Side-chain replacements in a nanobody directed at a DUF317 domain-containing protein

The site on this DUF317 domain-containing protein posed a mixed chemical problem. Its strands and loops presented tryptophan and histidine rings among small serines and threonines, so a binder had to cover broad, flat side chains while accommodating the polar groups between them.

Target sequence: MSWASWTTSGVFAGTGGVRTEEAGILSGDLTVHTTWSDGQASVAVQYSGSSDWFTLAGSPVPCPSEEESRAFHQSVVEAVRAGAGATVPPDGTAPAAPPTPAS

Starting nanobody sequence: QVQLQESGGGLVMTGGSLRLSCAVSGRGFGDYFIAWFRQAPGKEREFVSGMFWYGGETYSADSVKDRFTISRDKTKNTVYLQMNSLKPEDTAVYYCAAIKVSDIEYGNPNNALAYWGQGTQVTVSS

In silico complex, binder last:
Amino acid sequence: MSWASWTTSGVFAGTGGVRTEEAGILSGDLTVHTTWSDGQASVAVQYSGSSDWFTLAGSPVPCPSEEESRAFHQSVVEAVRAGAGATVPPDGTAPAAPPTPAS
Amino acid sequence: QVQLQESGGGLVMTGGSLRLSCAVSGRGFGDYFIAWFRQAPGKEREFVSGMFWYGGETYSADSVKDRFTISRDKTKNTVYLQMNSLKPEDTAVYYCAAIKVSDIEYGNPNNALAYWGQGTQVTVSS
Repeated sequence: MSWASWTTSGVFAGTGGVRTEEAGILSGDLTVHTTWSDGQASVAVQYSGSSDWFTLAGSPVPCPSEEESRAFHQSVVEAVRAGAGATVPPDGTAPAAPPTPAS
Repeated sequence: QVQLQESGGGLVMTGGSLRLSCAVSGRGFGDYFIAWFRQAPGKEREFVSGMFWYGGETYSADSVKDRFTISRDKTKNTVYLQMNSLKPEDTAVYYCAAIKVSDIEYGNPNNALAYWGQGTQVTVSS
């Protein structure tokens, strides 16, 4: 598969919300959708339960692989939770994953 | 809910072209990935091409991405699959499906719950 899709619902935006291209600042209960293809990741958000999606500002970004897009999606979810007018992290490369705990 | 009706299937010669249509009705389309799947006799159903309604981004299986193009007409609420350079191995029943955005895990729509159309036969002859 040359593409991927990641979705997280129930993401409550922190104080200051998130910045979108189409609708300005969104706050409250959001669903985050990240897609990856051809070395790029794109991020959209919706109010959970609606069918209207808005582009998170700063999207799309470079993202070299499907596996990295999963980690990137998690970093976006955390940015949304932090709020403060969050946008997509400027680099689609996810931060180095925290060391996996030795099992 | 979402309802889907396919049309445009038929018999076509190798190297020919065919355009399938999927009329989408109901509400909340923006929350759906609209996709074409196909199933040949004796084979598992496989993803062909799809698009997120809200953004219009499209995705295709590697085996068809140079020959098949998915598109939509928002005025007619219709999704199209343009199939070019057809080969006998493209012979199958083609299904239109609607899959909620949140139900596409790991970019693999083959196992997602979907609303399905009835299917349209495509036959490619020598």

All structures and changes in binding were computed, and none was checked by experiment. Numbering ran sequentially along each chain and followed no antibody scheme. Residues below belong to the nanobody unless assigned to the target. The starting nanobody served as the first working design.

Round 1 examined G28Y+Y54Q+G107D, and the predicted result was a large loss of binding. Y54 in CDR2 had hydrogen-bonded to target H33 and lain against target H33, A44 and W53, whereas both glycines had only grazed the surface. The variant could not be placed reliably, so loss of the ring was only a plausible cause.

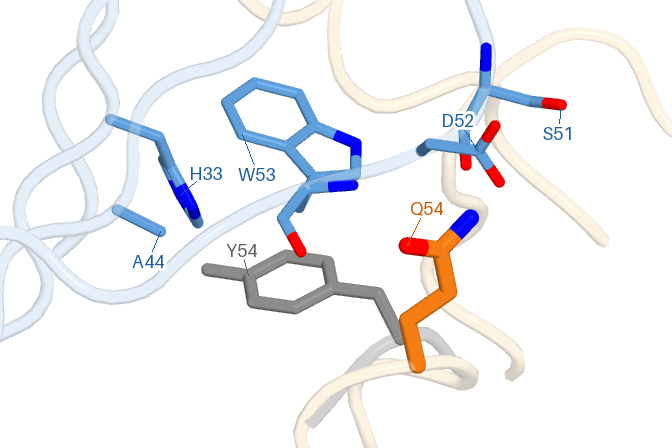
Y54Q overlaid on the earlier pose near target H33, A44 and W53, with the old side chain gray, the new one orange and target residues blue. Dashes in these pictures mark polar contacts in a single prediction; the discussion ignores those that don't recur across predictions.

In round 2, Y106R+P109N+N110E was expected to bind far more weakly than the working design. In CDR3, Y106 had rested on target W6 and P109 on target W3, while N110 had no steady partner. No dependable pose emerged, but polar replacements presumably covered the tryptophans poorly.

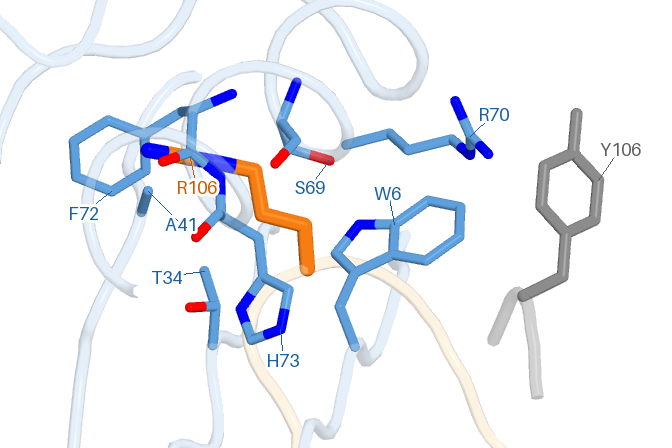
Y106R overlaid on the earlier pose near target W6, F72 and H73.

After F33W+F52N+I104P in round 3, the modelled hold on the target was far looser. All three original side chains had met target W3, with F52 also reaching target H33 and T35. Disruption of this hydrophobic cluster was a likely explanation, although the new arrangement was uncertain.

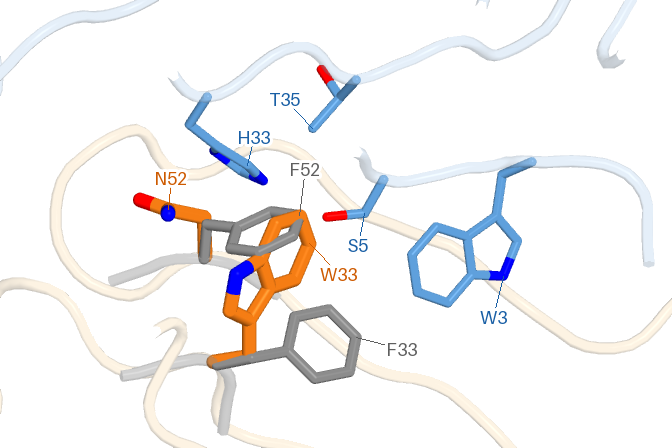
F52N and F33W overlaid on the earlier pose near target W3, H33 and T35.

Per the model, D31F+F33L+Y59G in round 4 probably lowered affinity sharply, and it left no trustworthy pose. D31 in CDR1 had hydrogen-bonded to target W53, which a phenylalanine side chain cannot do. The other replacements removed two rings from around target W3.

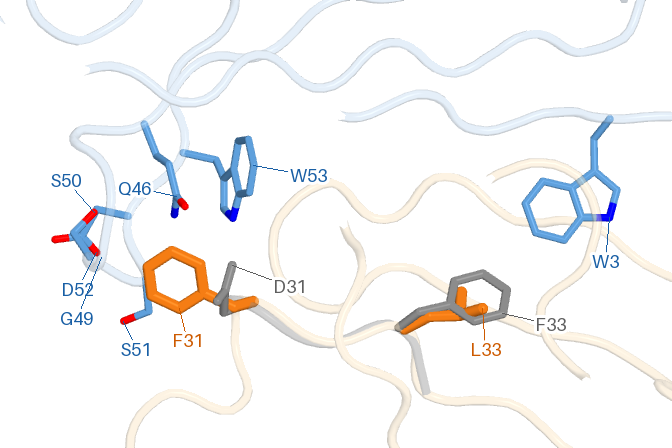
D31F and F33L overlaid on the earlier pose near target W3, S51 and W53.

Round 5 tested D31G+Y54F+E105Y, and computed binding fell far below that of the working design. The replacements removed the D31 carboxylate and Y54 hydroxyl, the likely hydrogen-bond partners of target W53 and H33. E105 had only brushed target S5. Without a settled pose, the loss could not be apportioned.

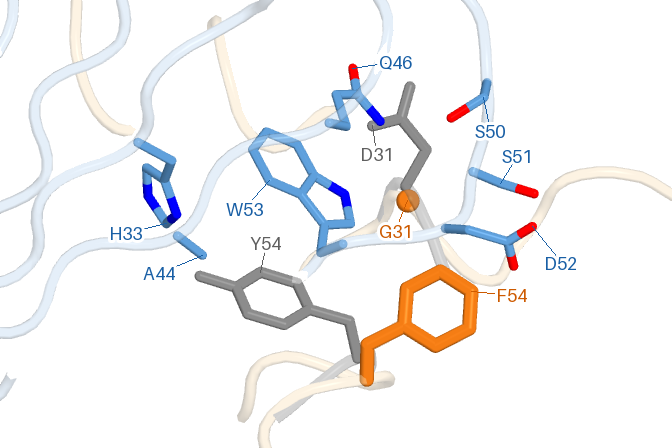
Y54F and D31G overlaid on the earlier pose near target H33, S51 and W53.

For F52M+Y54W+Y106Q in round 6, much weaker binding was expected. F52 and Y54 had both adjoined target H33, and Y106 had covered target W6. Two rings became flexible chains and the third grew, perhaps spoiling the fit, but the new contacts were unresolved.

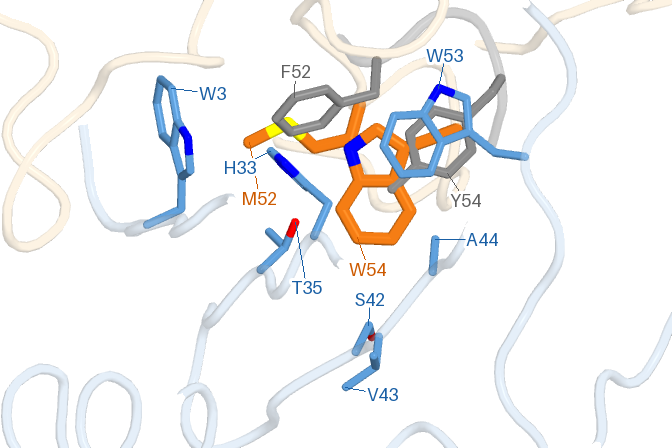
Y54W and F52M near target W3, H33 and W53.

With G30S+V101W+P109G in round 7, the nanobody was predicted to hold on far more loosely, in no well-defined orientation. The G30 backbone had hydrogen-bonded to target W53, and V101 had sat against target H33 and W53. Tryptophan may have been too bulky there, while P109G removed a ring beside target W3.

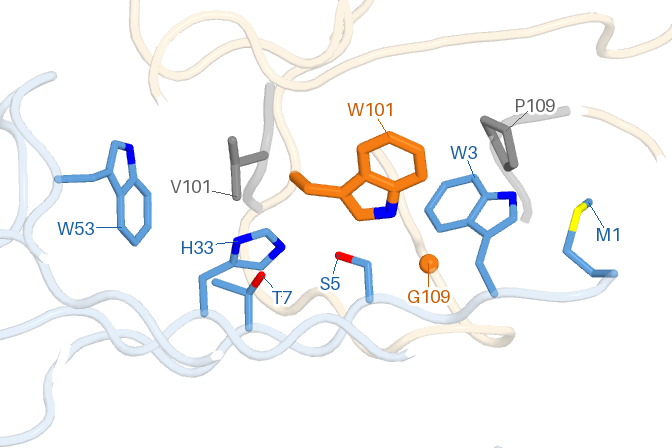
V101W and P109G overlaid on the earlier pose near target W3, H33 and W53.

In round 8, the model indicated that D31N+E57K+V101I probably raised affinity. N31 kept the contacts with target S51 and W53 and added hydrogen bonds to target Q46 and the backbone of target S50, plausibly because an amide can donate as well as accept. I101 met target H33 and W53 with one more carbon than valine, and K57 brushed target S37 where E57 had lacked a steady partner. No single replacement could be credited, and all three entered the working design.

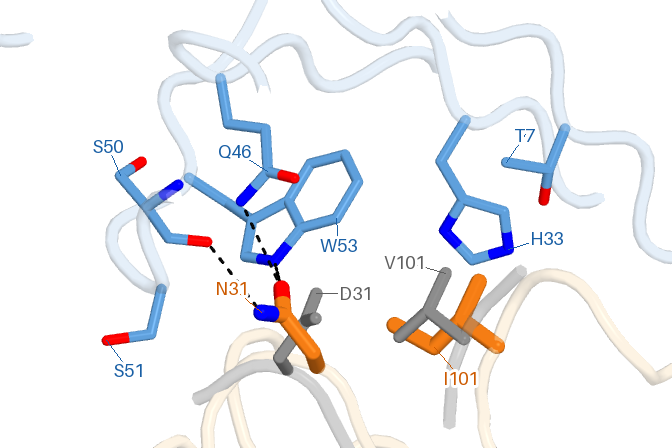
D31N and V101I near target H33, Q46, S50 and W53.

Round 9 examined G28K+Y59D+G107P, and the prediction was a large loss relative to the new working design. Y59 had leaned on target W3, and both glycines had made only glancing contact. The pose was indeterminate, but a charge beside the tryptophan or a proline constraining CDR3 could have been responsible.

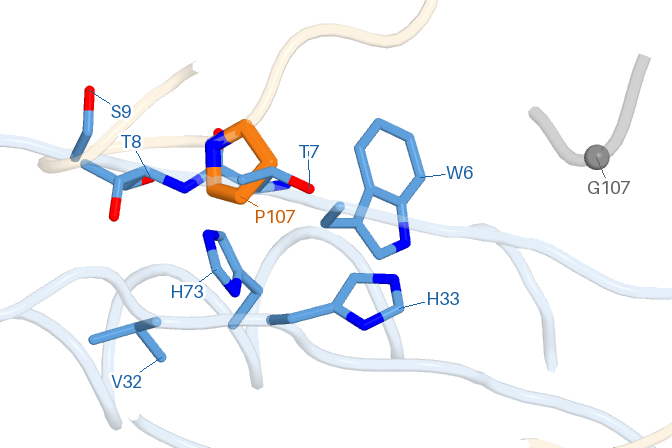
G107P overlaid on the earlier pose near target W6, T7 and H33.

The round 10 variant, N31R+F33I+Y59N, was expected to bind much more weakly and could not be positioned with confidence. Arginine was possibly too long to reproduce the hydrogen bonds of N31 with target Q46, S50 and W53. As in round 4, two aromatic partners of target W3 were also removed.

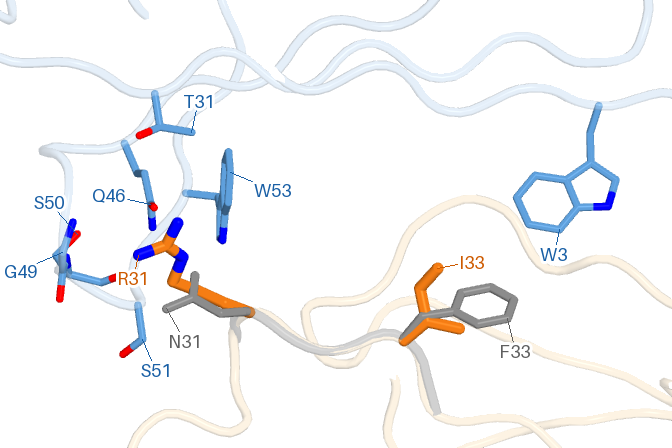
N31R and F33I overlaid on the earlier pose near target W3, Q46 and W53.

After F29L+G55D+E105Y in round 11, the modelled hold was tighter than that of the working design. Where E105 had skimmed target S5, Y105 laid its ring against target W6. Positions 29 and 55 had no steady contact before or after. Elsewhere, Y59 gained contact with target S37, the I101 backbone hydrogen-bonded to target T7, and Y106 now lay against target E66. The aromatic pairing was an attractive explanation, though it was not isolated and E105Y had also been part of the round 5 loss. All three replacements were carried forward.

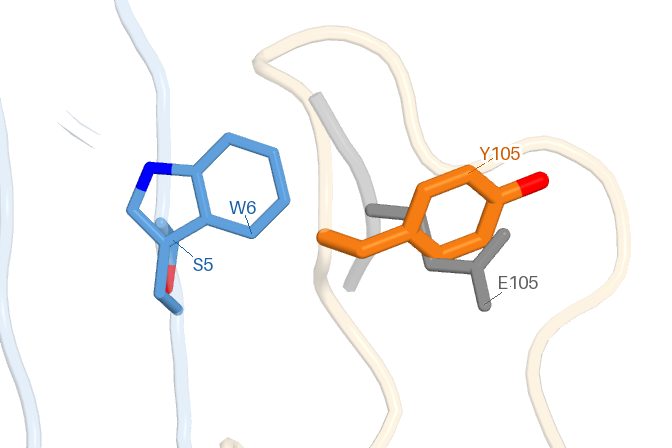
E105Y near target S5 and W6.

According to the model, Y54L+Y106S+G107W in round 12 probably cut affinity greatly. Y54 had hydrogen-bonded to target H33, Y106 had met target E66, and the G107 backbone had by then formed a hydrogen bond to target W3. Losing two rings or crowding that backbone may have mattered, but no reliable pose showed which.

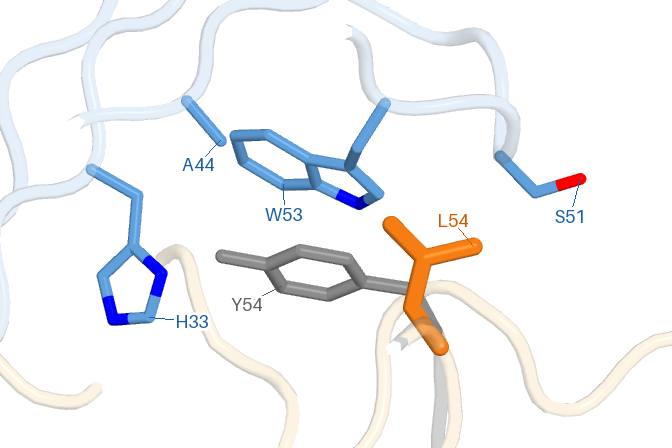
Y54L overlaid on the earlier pose near target H33, A44 and W53.

Round 13 assessed Y54P+Y59L+S102E, and the computed result was a large loss. P54 still touched target H33 and W53 but lacked the hydrogen bond and the contact with target A44. L59 retained target W3 but gave up target S37 and a hydrogen bond to target T35. E102 lost the faint contact of S102 with target T7. F33 and F47 also left target W3, suggesting a shifted interface for which new contacts, including a hydrogen bond from D55 to target T35, did not compensate.

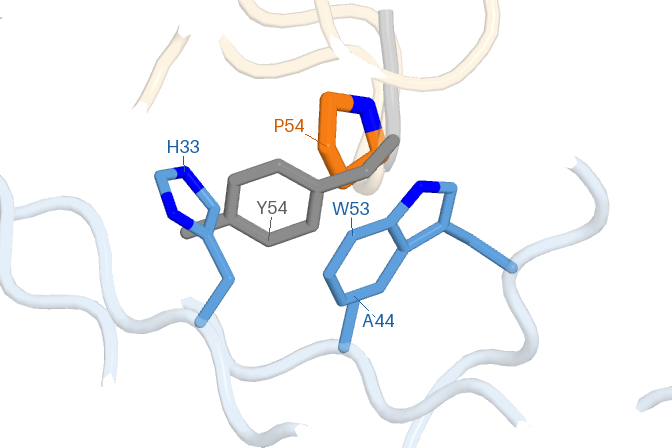
Y54P near target H33, A44 and W53, with the old binder overlaid on the new pose.

In round 14, Y54L+S102Y+Y105K was expected to bind far more weakly. It removed the rings facing target H33 and W6 and put a bulky one where serine had just reached target T7. Any of these might have hurt, as the binding geometry remained uncertain.

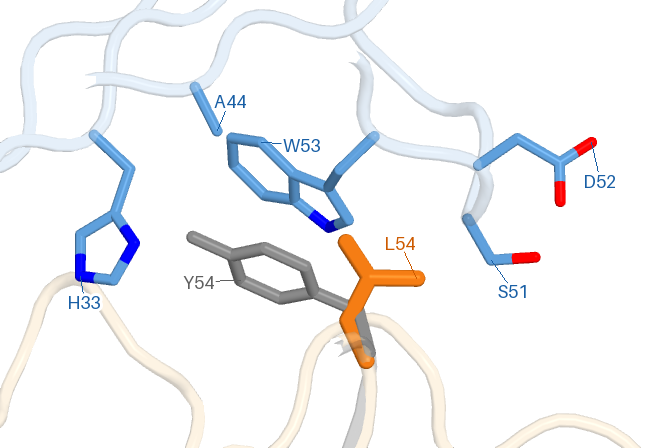
Y54L overlaid on the earlier pose near target H33, D52 and W53.

Following G28N+Y59H+I101S in round 15, the predicted hold was looser. I101 had fitted against target T7, H33 and W53, whereas S101 only skirted target S5 and T7. H59 kept target W3 but lost target T35 and S37. Closer contacts of N28 with target S51 and of S102 with target T7 apparently did not make up the difference.

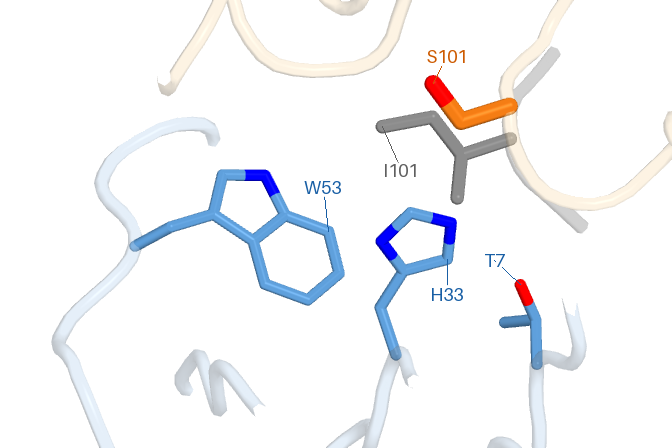
I101S near target T7, H33 and W53.

Per the model, Y54F+Y59W+Y105N in round 16 probably lowered affinity steeply. F54 and W59 preserved the nonpolar contacts of the tyrosines but lost the hydrogen bonds to target H33 and T35. N105 no longer covered target W6, and the I101 backbone bond to target T7 disappeared. The hydroxyls may therefore have mattered, though their effect was inseparable from that of Y105N.

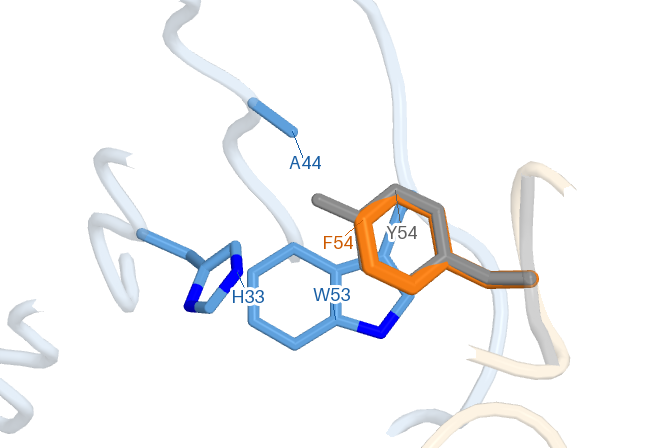
Y54F near target H33, A44 and W53.

Round 17 examined G30F+F52Y+Y106F, and predicted binding dropped far below that of the working design. Bulk at position 30 may have disturbed its backbone bond to target W53. A hydroxyl was also added beside target W3, H33 and T35, and another removed beside target E66. No credible pose distinguished these effects.

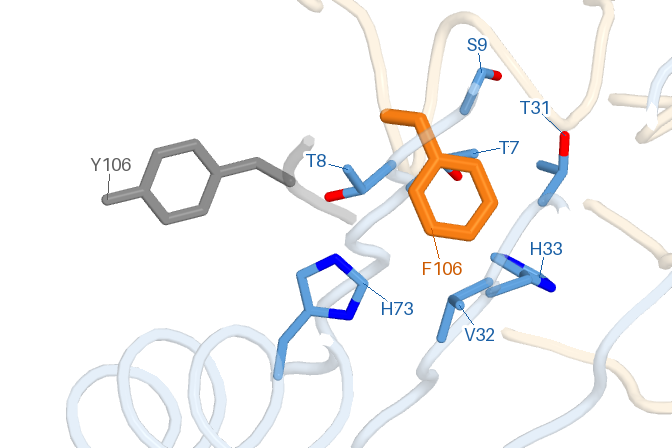
Y106F overlaid on the earlier pose near target T7, V32 and H73.

In round 18, G28Y+F52L+I104N was expected to bind much more weakly. L52 kept target H33 but lost target W3 and T35, and N104 exchanged target W3 and S5 for a slight touch on target T7. Y106 also left target E66. Y28 settled against target S51 and D103 hydrogen-bonded to target S9, but the uncovering of target W3 plausibly outweighed these gains.

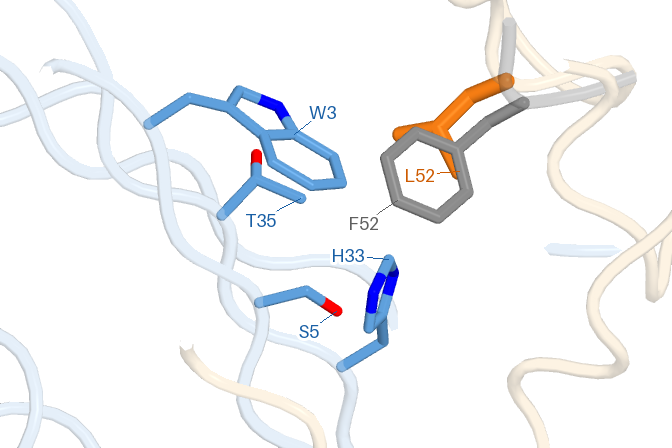
F52L near target W3, H33 and T35.

The best design overall was that of round 11, carrying F29L+D31N+G55D+E57K+V101I+E105Y. It was predicted to bind far better than the starting nanobody, and its interface was modelled with confidence.

Final sequence: QVQLQESGGGLVMTGGSLRLSCAVSGRGLGNYFIAWFRQAPGKEREFVSGMFWYDGKTYSADSVKDRFTISRDKTKNTVYLQMNSLKPEDTAVYYCAAIKISDIYYGNPNNALAYWGQGTQVTVSS

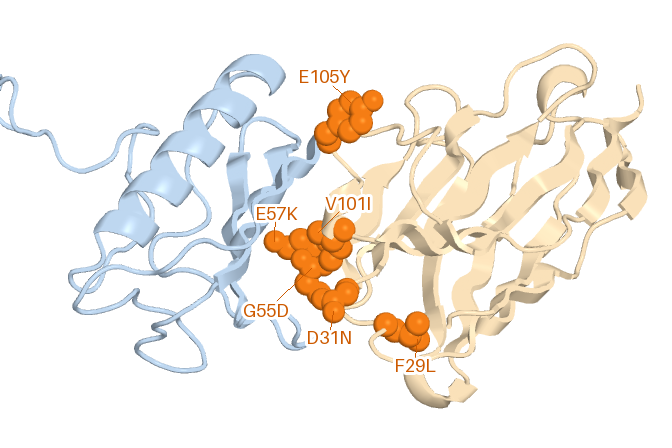
The final complex, with the target pale blue, the nanobody pale orange and side chains that differ from the start as orange spheres.

Because replacements always came in threes, the preferences of individual positions remained inferences. The predictions favored a hydrophobic enclosure for target W3, built from F33, F47, F52, Y59 and I104, and a medium-sized aliphatic residue at 101 against target H33 and W53. They favored tyrosine at 54 and 59, combining ring contact with hydrogen bonds to target H33 and T35, and at 105 and 106, facing target W6 and E66. At the polar edges, the preferred design had a short amide at 31 for target Q46, S50 and W53, and a lysine at 57 that hydrogen-bonded to target S42. The predictions disfavored variants that stripped rings or hydroxyls from the contacting aromatics, made position 101 very large or small and polar, or replaced G30 or G107, whose backbones bonded to target W53 and W3.